# Side-chain replacements in a minibinder against an IS200-like transposase domain

The target is a Transposase IS200-like domain-containing protein from Bacteroidota: MSSGYKILETEGAYFLTFQIVGWVDIFTRKVYRDIVIDSLEYCRKNKSLNIFAYVIMSNHIHILAQSGQGDLSGFIRDFKSYTCKQFMSEILKSSESRRDWMKLIFEYHGKYKAKQQYQFWTNNNHAELIYSQKFIEQKVNYIHYNPVKNGLVEKPEDYLYSSARNYADKDALLDVIILNLGVKS

The starting design is a minibinder of 89 residues: GDDDDTDEEILEKLELASEITDYTNYEIYKAEDIIGLLEEAKEKLEKEGKNGEAKAVDETIEQLKELIEKVKKLQKKVQDRLHEKLREQ

This is the structural model for those sequences.
Amino acid sequence: MSSGYKILETEGAYFLTFQIVGWVDIFTRKVYRDIVIDSLEYCRKNKSLNIFAYVIMSNHIHILAQSGQGDLSGFIRDFKSYTCKQFMSEILKSSESRRDWMKLIFEYHGKYKAKQQYQFWTNNNHAELIYSQKFIEQKVNYIHYNPVKNGLVEKPEDYLYSSARNYADKDALLDVIILNLGVKS
Amino acid sequence: GDDDDTDEEILEKLELASEITDYTNYEIYKAEDIIGLLEEAKEKLEKEGKNGEAKAVDETIEQLKELIEKVKKLQKKVQDRLHEKLREQ
Repeated sequence: MSSGYKILETEGAYFLTFQIVGWVDIFTRKVYRDIVIDSLEYCRKNKSLNIFAYVIMSNHIHILAQSGQGDLSGFIRDFKSYTCKQFMSEILKSSESRRDWMKLIFEYHGKYKAKQQYQFWTNNNHAELIYSQKFIEQKVNYIHYNPVKNGLVEKPEDYLYSSARNYADKDALLDVIILNLGVKS
Repeated sequence: GDDDDTDEEILEKLELASEITDYTNYEIYKAEDIIGLLEEAKEKLEKEGKNGEAKAVDETIEQLKELIEKVKKLQKKVQDRLHEKLREQ
């Protein structure tokens, strides 16, 4: 008997990594992490994005998700477009002490764009389609333990910007679909 | 020398290092998937009482984990050095 969502019997899920260009640690400040949360919430509500796990690290994000409308590429495009606009707006409006050198990096990476001055995300999403229960469990654990391995917290659920809180039934910043983990068949 | 790099030269090196890291991280993720399969194999061998074979698998798992961590540390070191050089400008 299973008490969790069984995504692997139909379509599988994508493990995605979104990386900030030049390894800029943009997410060490809360405002940028919150922009990511807002974008994921929008996609969950308006793009039928099924989010199973996520974590926001200092310069990259891991997400385990599935497009409920069969348009993962559309999600990725819209997520990157929205967050880029918000990052640009925030950098221009805030007293960000890292602004001058971050702009050099973002402008350098944006030099190939027709009208855009900045590029914030690398072009590669490291998308990996996962459709076995064991690999799903592995990716969820990978996502949730990332802050522990990087010394940010002692327990996965102590990191606010992670779905580990949802899986531990704690208050969380974003709703996710809880997968059935660790159940042997 | 590296100490004499212009901002543009530092940015070029950072772009290249970032692209290499993105590609290498894909291989790391695949290696981590393999570790998961090896952990399942180890558990099966332990249940079958084949403890010598399970130990050999476990040693392979630990070697792969150590290699992955070493690569991640080197990537971080390169990243930090290039950021430091750019901030010094």

The binder's first helix runs from a hydrophobic patch on the target (Leu104, Ile105, Tyr108), past loops carrying Trp23 and His126, to a target helix bearing Phe135, Lys139 and Tyr142. Its second helix meets target Gly22, Trp23, Trp101 and Ile105.

All structures and effects on binding are computed, not measured. Each mutant is compared with the parent sequence, the best design so far, and its replacements are carried forward only if it improves on that parent.

## L11F

Introduced into the binder, L11F gives a lower predicted affinity. Binder Leu11 sits against target Leu104, Ile105 and Tyr108, whereas the mutant cannot be placed reliably. A rigid aromatic ring probably fits this patch less well than leucine.

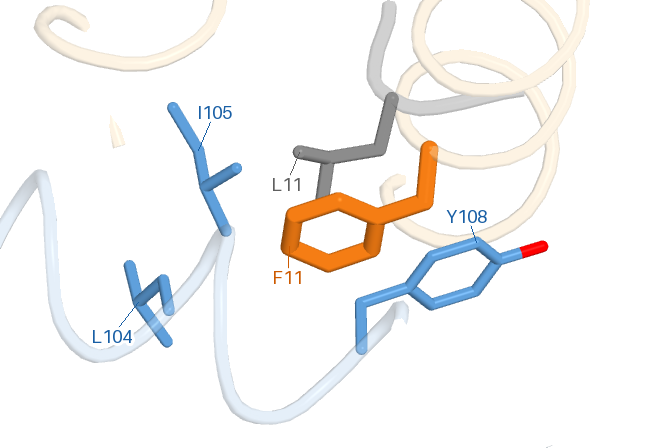
L11F beside target Leu104, Ile105 and Tyr108, with the old side chain gray, the new one orange and target residues blue. Dashes in these pictures mark polar contacts in a single prediction; only those that persist from model to model count as bonds in the text.

## E15H/Y26L

Should E15H/Y26L be made, recognition of the target is expected to stay much the same. Binder His15 keeps glutamate's contacts with target Tyr108 and His109 and adds Tyr112, while Leu26 keeps target His126 and adds Asn124. Binder Tyr29 loses target Phe15 and Tyr142, which may offset those gains.

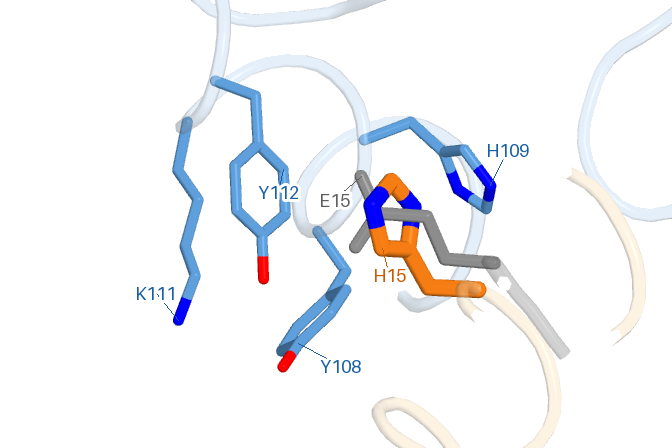
E15H with target Tyr108, His109 and Tyr112.

## D33T

Modeled here is D33T, which appears to leave binding unaffected. Binder Asp33 rests on target Phe135 and forms a salt bridge with Lys139, but lies near the like-charged Glu128. Threonine only grazes the site, so losing the attraction and the repulsion together may roughly balance.

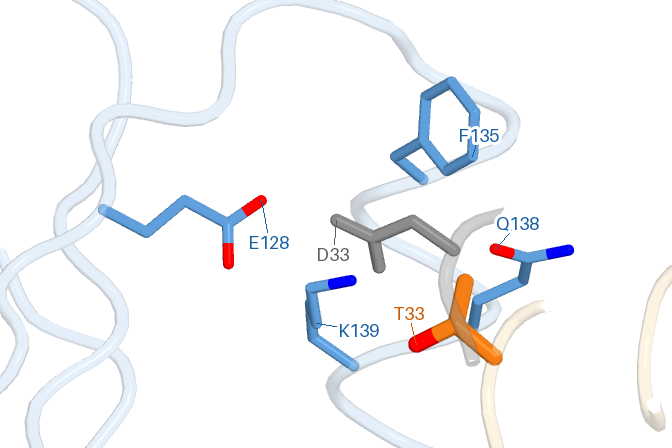
D33T with target Glu128, Phe135 and Lys139.

## G36F

Applied to this binder, G36F is predicted to benefit binding. Binder Gly36 scarcely reaches target Gln138, whereas phenylalanine lies against Lys134, Phe135 and Gln138, probably burying surface that glycine leaves open. This mutant becomes the parent sequence.

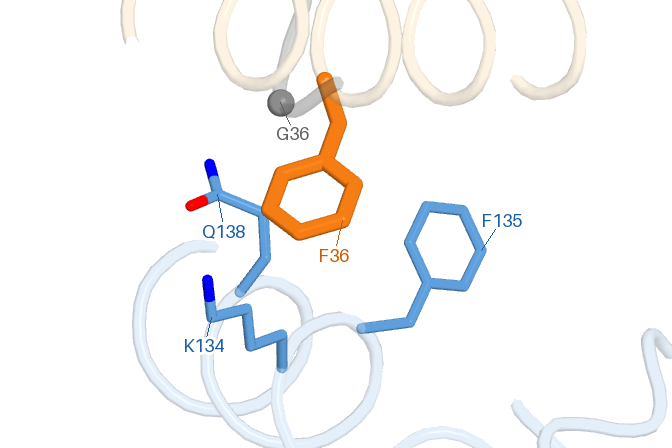
G36F with target Lys134, Phe135 and Gln138.

## D7L/E15R

Introducing D7L/E15R improves the computed affinity. Binder Leu7 makes a hydrophobic contact with target Leu104, which aspartate only brushes. Arg15 retains target Tyr108 and His109 and extends to Tyr112. Nearby, binder Glu8 gains a salt bridge to target Lys111, and binder Glu12 a hydrogen bond to target Tyr108. Neither replacement can be credited alone, and both enter the parent sequence.

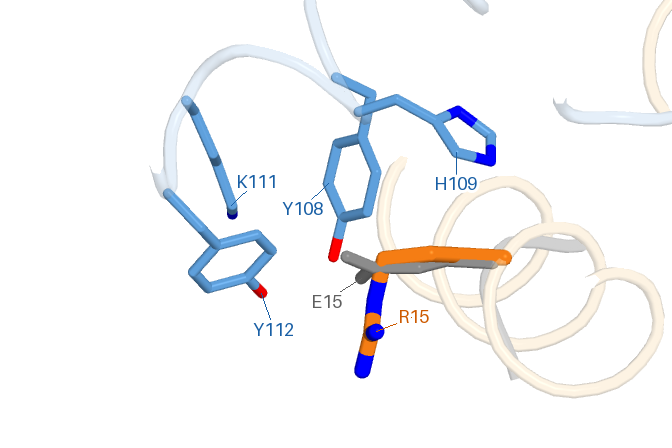
E15R with target Tyr108, His109, Lys111 and Tyr112.

## D33L

Should D33L be made, recognition is predicted to deteriorate sharply. Binder Asp33's salt bridge to target Lys139 is removed, and no dependable binding mode emerges. Since threonine is tolerated, charge loss alone is an unlikely cause. A larger nonpolar group may be unsuitable between target Glu128 and Lys139.

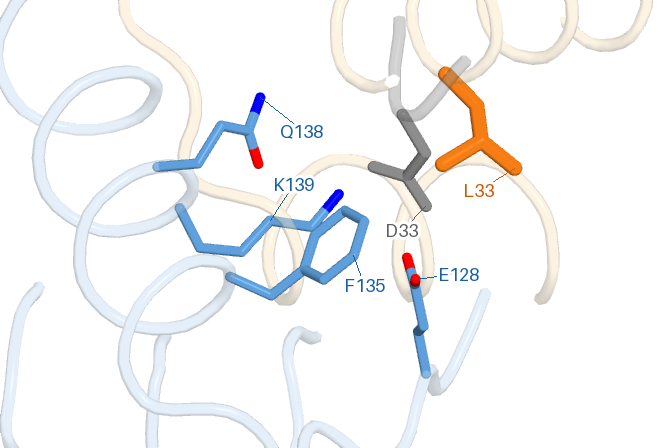
D33L laid onto the parent's pose, with target Glu128, Phe135 and Lys139.

## D22L

In the model, D22L appears to leave binding unchanged. Binder Asp22 touches target Thr122 and hydrogen-bonds to His126. Leucine gives up that bond but contacts target Gln19, Thr122 and Asn124, and new hydrogen bonds from binder Tyr23 and Tyr26 may help compensate.

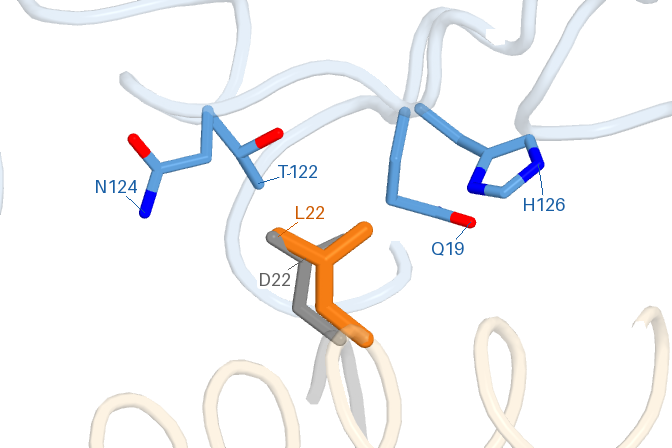
D22L with target Gln19, Thr122, Asn124 and His126.

## Y26R

Y26R is predicted to be neutral for binding. Binder Tyr26 leans on target His126, while arginine only skims Asn124 and His126, suggesting that the ring contributes little.

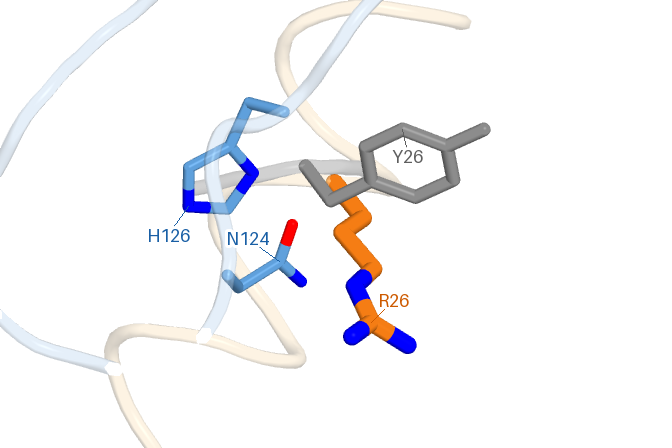
Y26R with target Asn124 and His126.

## E32S/D33S

Introduced together, E32S/D33S conserve the predicted affinity. Binder Glu32 hardly meets target Tyr142, whereas Ser32 contacts it and hydrogen-bonds to target Gln138. Binder Ser33 trades the salt bridge to target Lys139 for a hydrogen bond, again suggesting that a small polar residue suffices there.

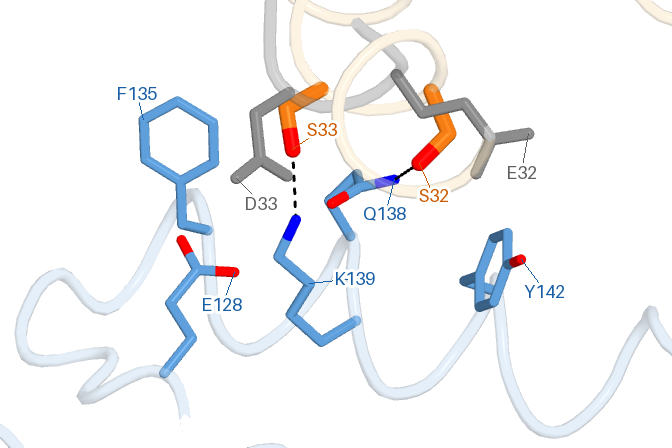
E32S/D33S with target Gln138, Lys139 and Tyr142.

## L11R/L14F

With L11R/L14F, recognition is expected to deteriorate greatly. Binder Arg11 keeps target Tyr108 but loses Leu104 and Ile105, and Phe14 keeps target Gly22 and Ile105 but loses Trp23. Placing a charge on the hydrophobic patch is a plausible cause, though the two effects are not separated.

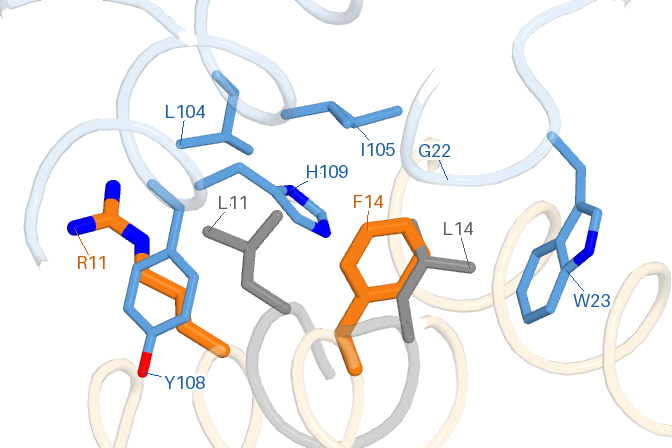
L11R/L14F with target Gly22, Trp23, Leu104, Ile105 and Tyr108.

## A17G/Q79L

What is modeled here is A17G/Q79L, and binding appears unaffected. Binder Gly17 loses alanine's contact with target Trp23, while Leu79 touches that ring as glutamine does. Binder Leu14 and His83 also leave the ring, so its contacts seem able to vary at little net cost.

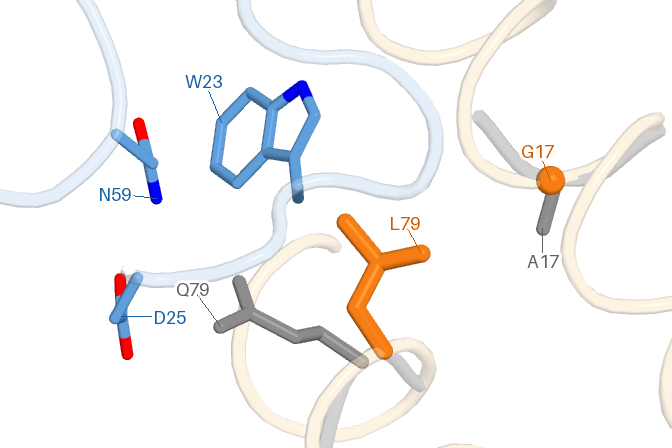
A17G/Q79L with target Trp23, Asp25 and Asn59.

## D22E/Y26D

Applied to this binder, D22E/Y26D is predicted to strengthen binding. Binder Glu22, one methylene longer than aspartate, keeps the hydrogen bond to target His126, adds one to Thr122 and reaches Gln19. Binder Asp26 exchanges ring packing for hydrogen bonds to target Asn124 and His126. This richer polar network probably explains the gain, and the pair joins the parent sequence.

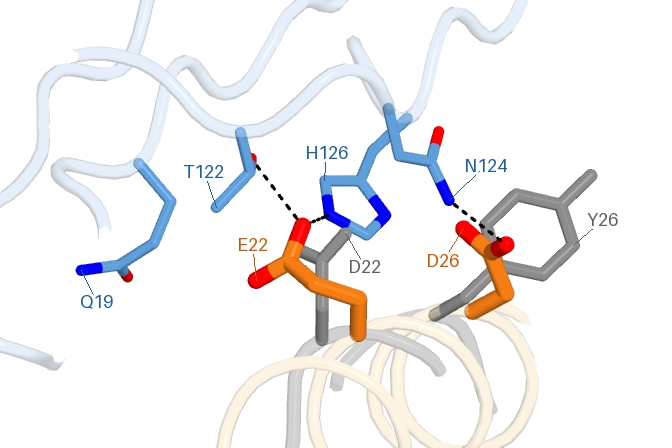
D22E/Y26D with target Gln19, Thr122, Asn124 and His126.

## Q79M

Introduced into the second helix, Q79M gives a higher computed affinity. Binder Gln79 touches only target Trp23, while the flexible, nonpolar methionine also covers Gly22. Around target Trp23, binder Thr21 gains a hydrogen bond and Gln75 a contact, as Leu14, Ala17 and His83 lose theirs. The loop seems better accommodated overall, and Met79 is carried forward.

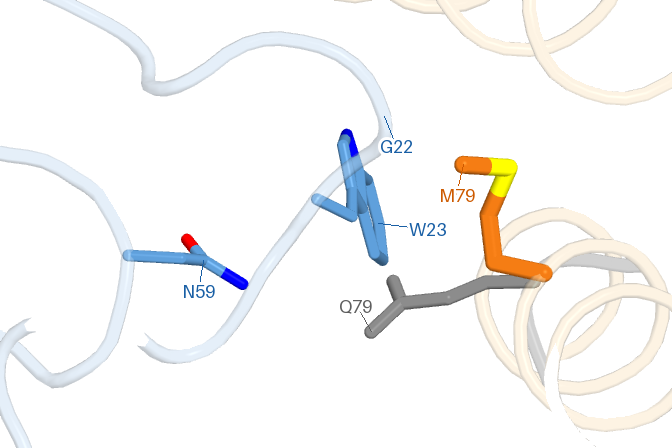
Q79M with target Gly22, Trp23 and Asn59.

## R15P/Y29W

Should R15P/Y29W be made, predicted recognition falls steeply. The direct contacts do not explain this: binder Pro15 still meets target Tyr108, His109 and Tyr112, and Trp29 still meets target Thr17 and His126. Proline may distort the first helix, consistent with binder Leu11 losing target Ile105, but tryptophan's bulk could also contribute.

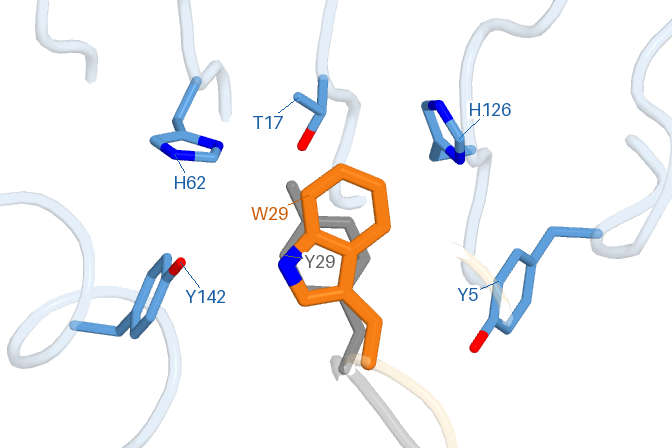
Y29W with target Thr17, His62, His126 and Tyr142.

## E32P

As modeled, E32P appears to impair binding severely. Binder Glu32 only grazes target Tyr142, and proline makes no stable contact, so little is lost directly. However, the binder shifts, and its Tyr29 leaves target Thr17. Proline lacks a backbone amide hydrogen and probably disrupts the helix.

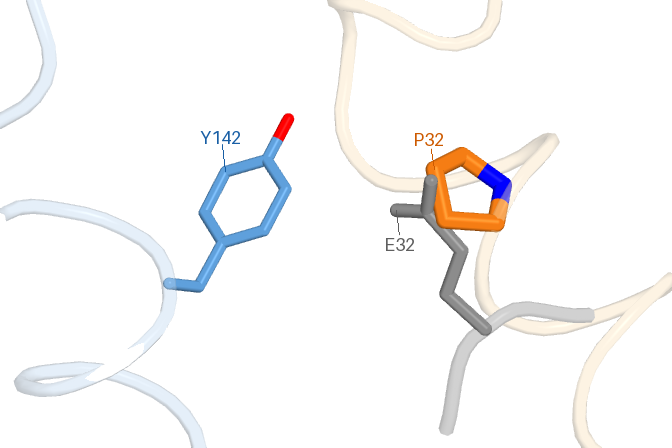
E32P with target Tyr142.

## L11Y/D33M

L11Y/D33M is predicted to be highly detrimental to binding. No trustworthy complex is obtained, so the new contacts are unknown. Either replacement could be responsible, since binder Tyr11 brings a ring to the patch around target Ile105, and Met33 puts nonpolar bulk in place of the salt bridge to target Lys139.

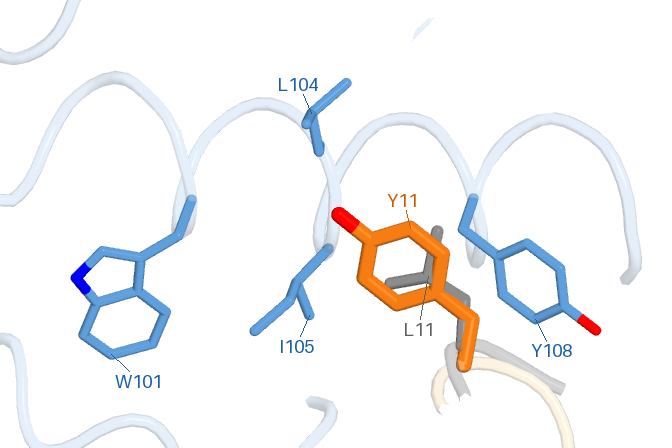
L11Y with target Trp101, Leu104, Ile105 and Tyr108.

## L11F/F36R

Introduced into the binder, L11F/F36R greatly compromises the predicted affinity. Binder Phe11 keeps leucine's partners here, but Arg36 loses target Lys134 and Phe135, retaining only Gln138. L11F is unfavorable alone in the starting design, and losing the ring at binder position 36 probably adds to the cost.

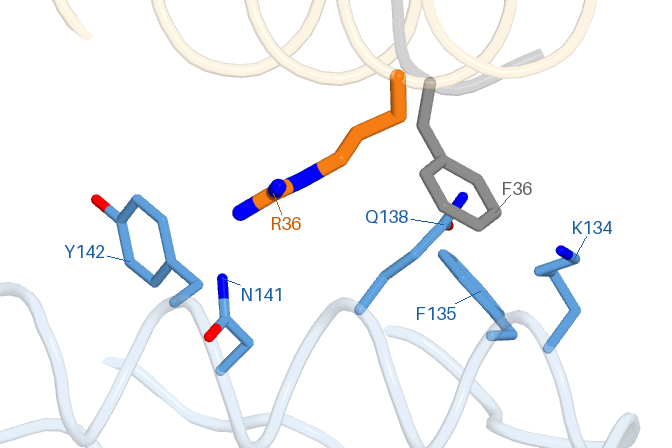
F36R with target Lys134, Phe135 and Gln138.

## T21M/F36Y

Should T21M/F36Y be made, recognition is expected to continue about unaltered. Binder Met21 stays against target Trp23 but loses threonine's hydrogen bond. Tyr36 preserves the aromatic contacts and adds a hydrogen bond to the backbone of target Lys134. The effects may cancel, or both may be small.

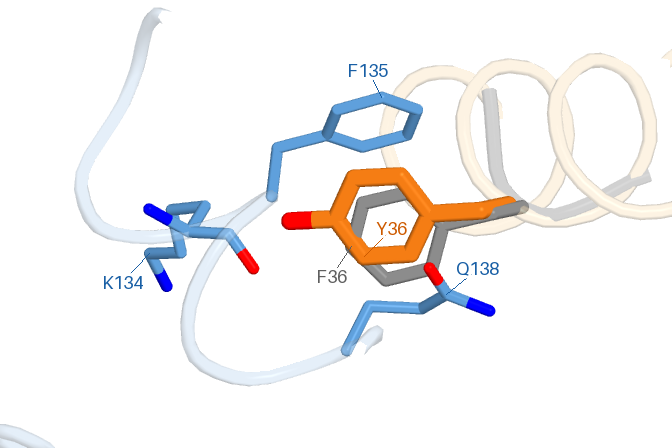
F36Y with target Lys134, Phe135 and Gln138.

## D7L/E15R/D22E/Y26D/G36F/Q79M

The best design overall carries these replacements and is predicted to bind far better than the start: GDDDDTLEEILEKLRLASEITEYTNDEIYKAEDIIFLLEEAKEKLEKEGKNGEAKAVDETIEQLKELIEKVKKLQKKVMDRLHEKLREQ

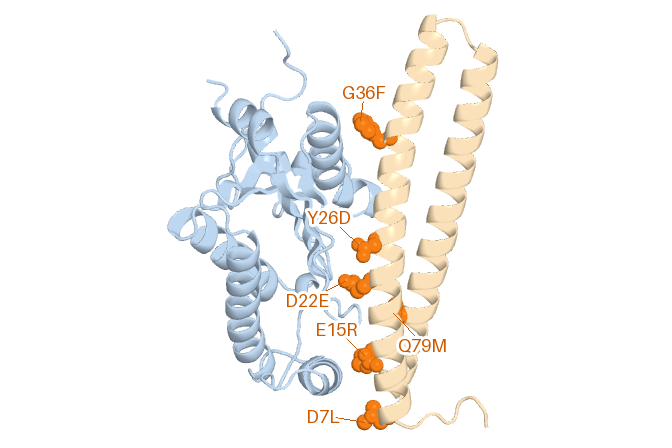
The final complex, with the target pale blue, the binder pale orange and side chains that differ from the start as orange spheres.

## What the target wants from a binder

The predictions favor nonpolar contact in three places. Target Leu104, Ile105 and Tyr108 suit leucine at binder position 11, supported by Leu14 and the Leu7/Arg15 pair. Target Gly22 and Trp23 suit methionine at binder position 79. Target Lys134, Phe135 and Gln138 suit an aromatic ring at binder position 36.

The target loop from Thr122 to His126 favors hydrogen-bonding partners, supplied jointly by binder Glu22 and Asp26. Binder position 33 is best kept small and polar, as aspartate, threonine or serine.

The predictions argue against aromatic residues at binder position 11, larger nonpolar residues at 33 and proline within the first helix, even where the side chain hardly meets the target. Arginine at 11 or 36 also looks unfavorable, although that evidence comes only from paired replacements.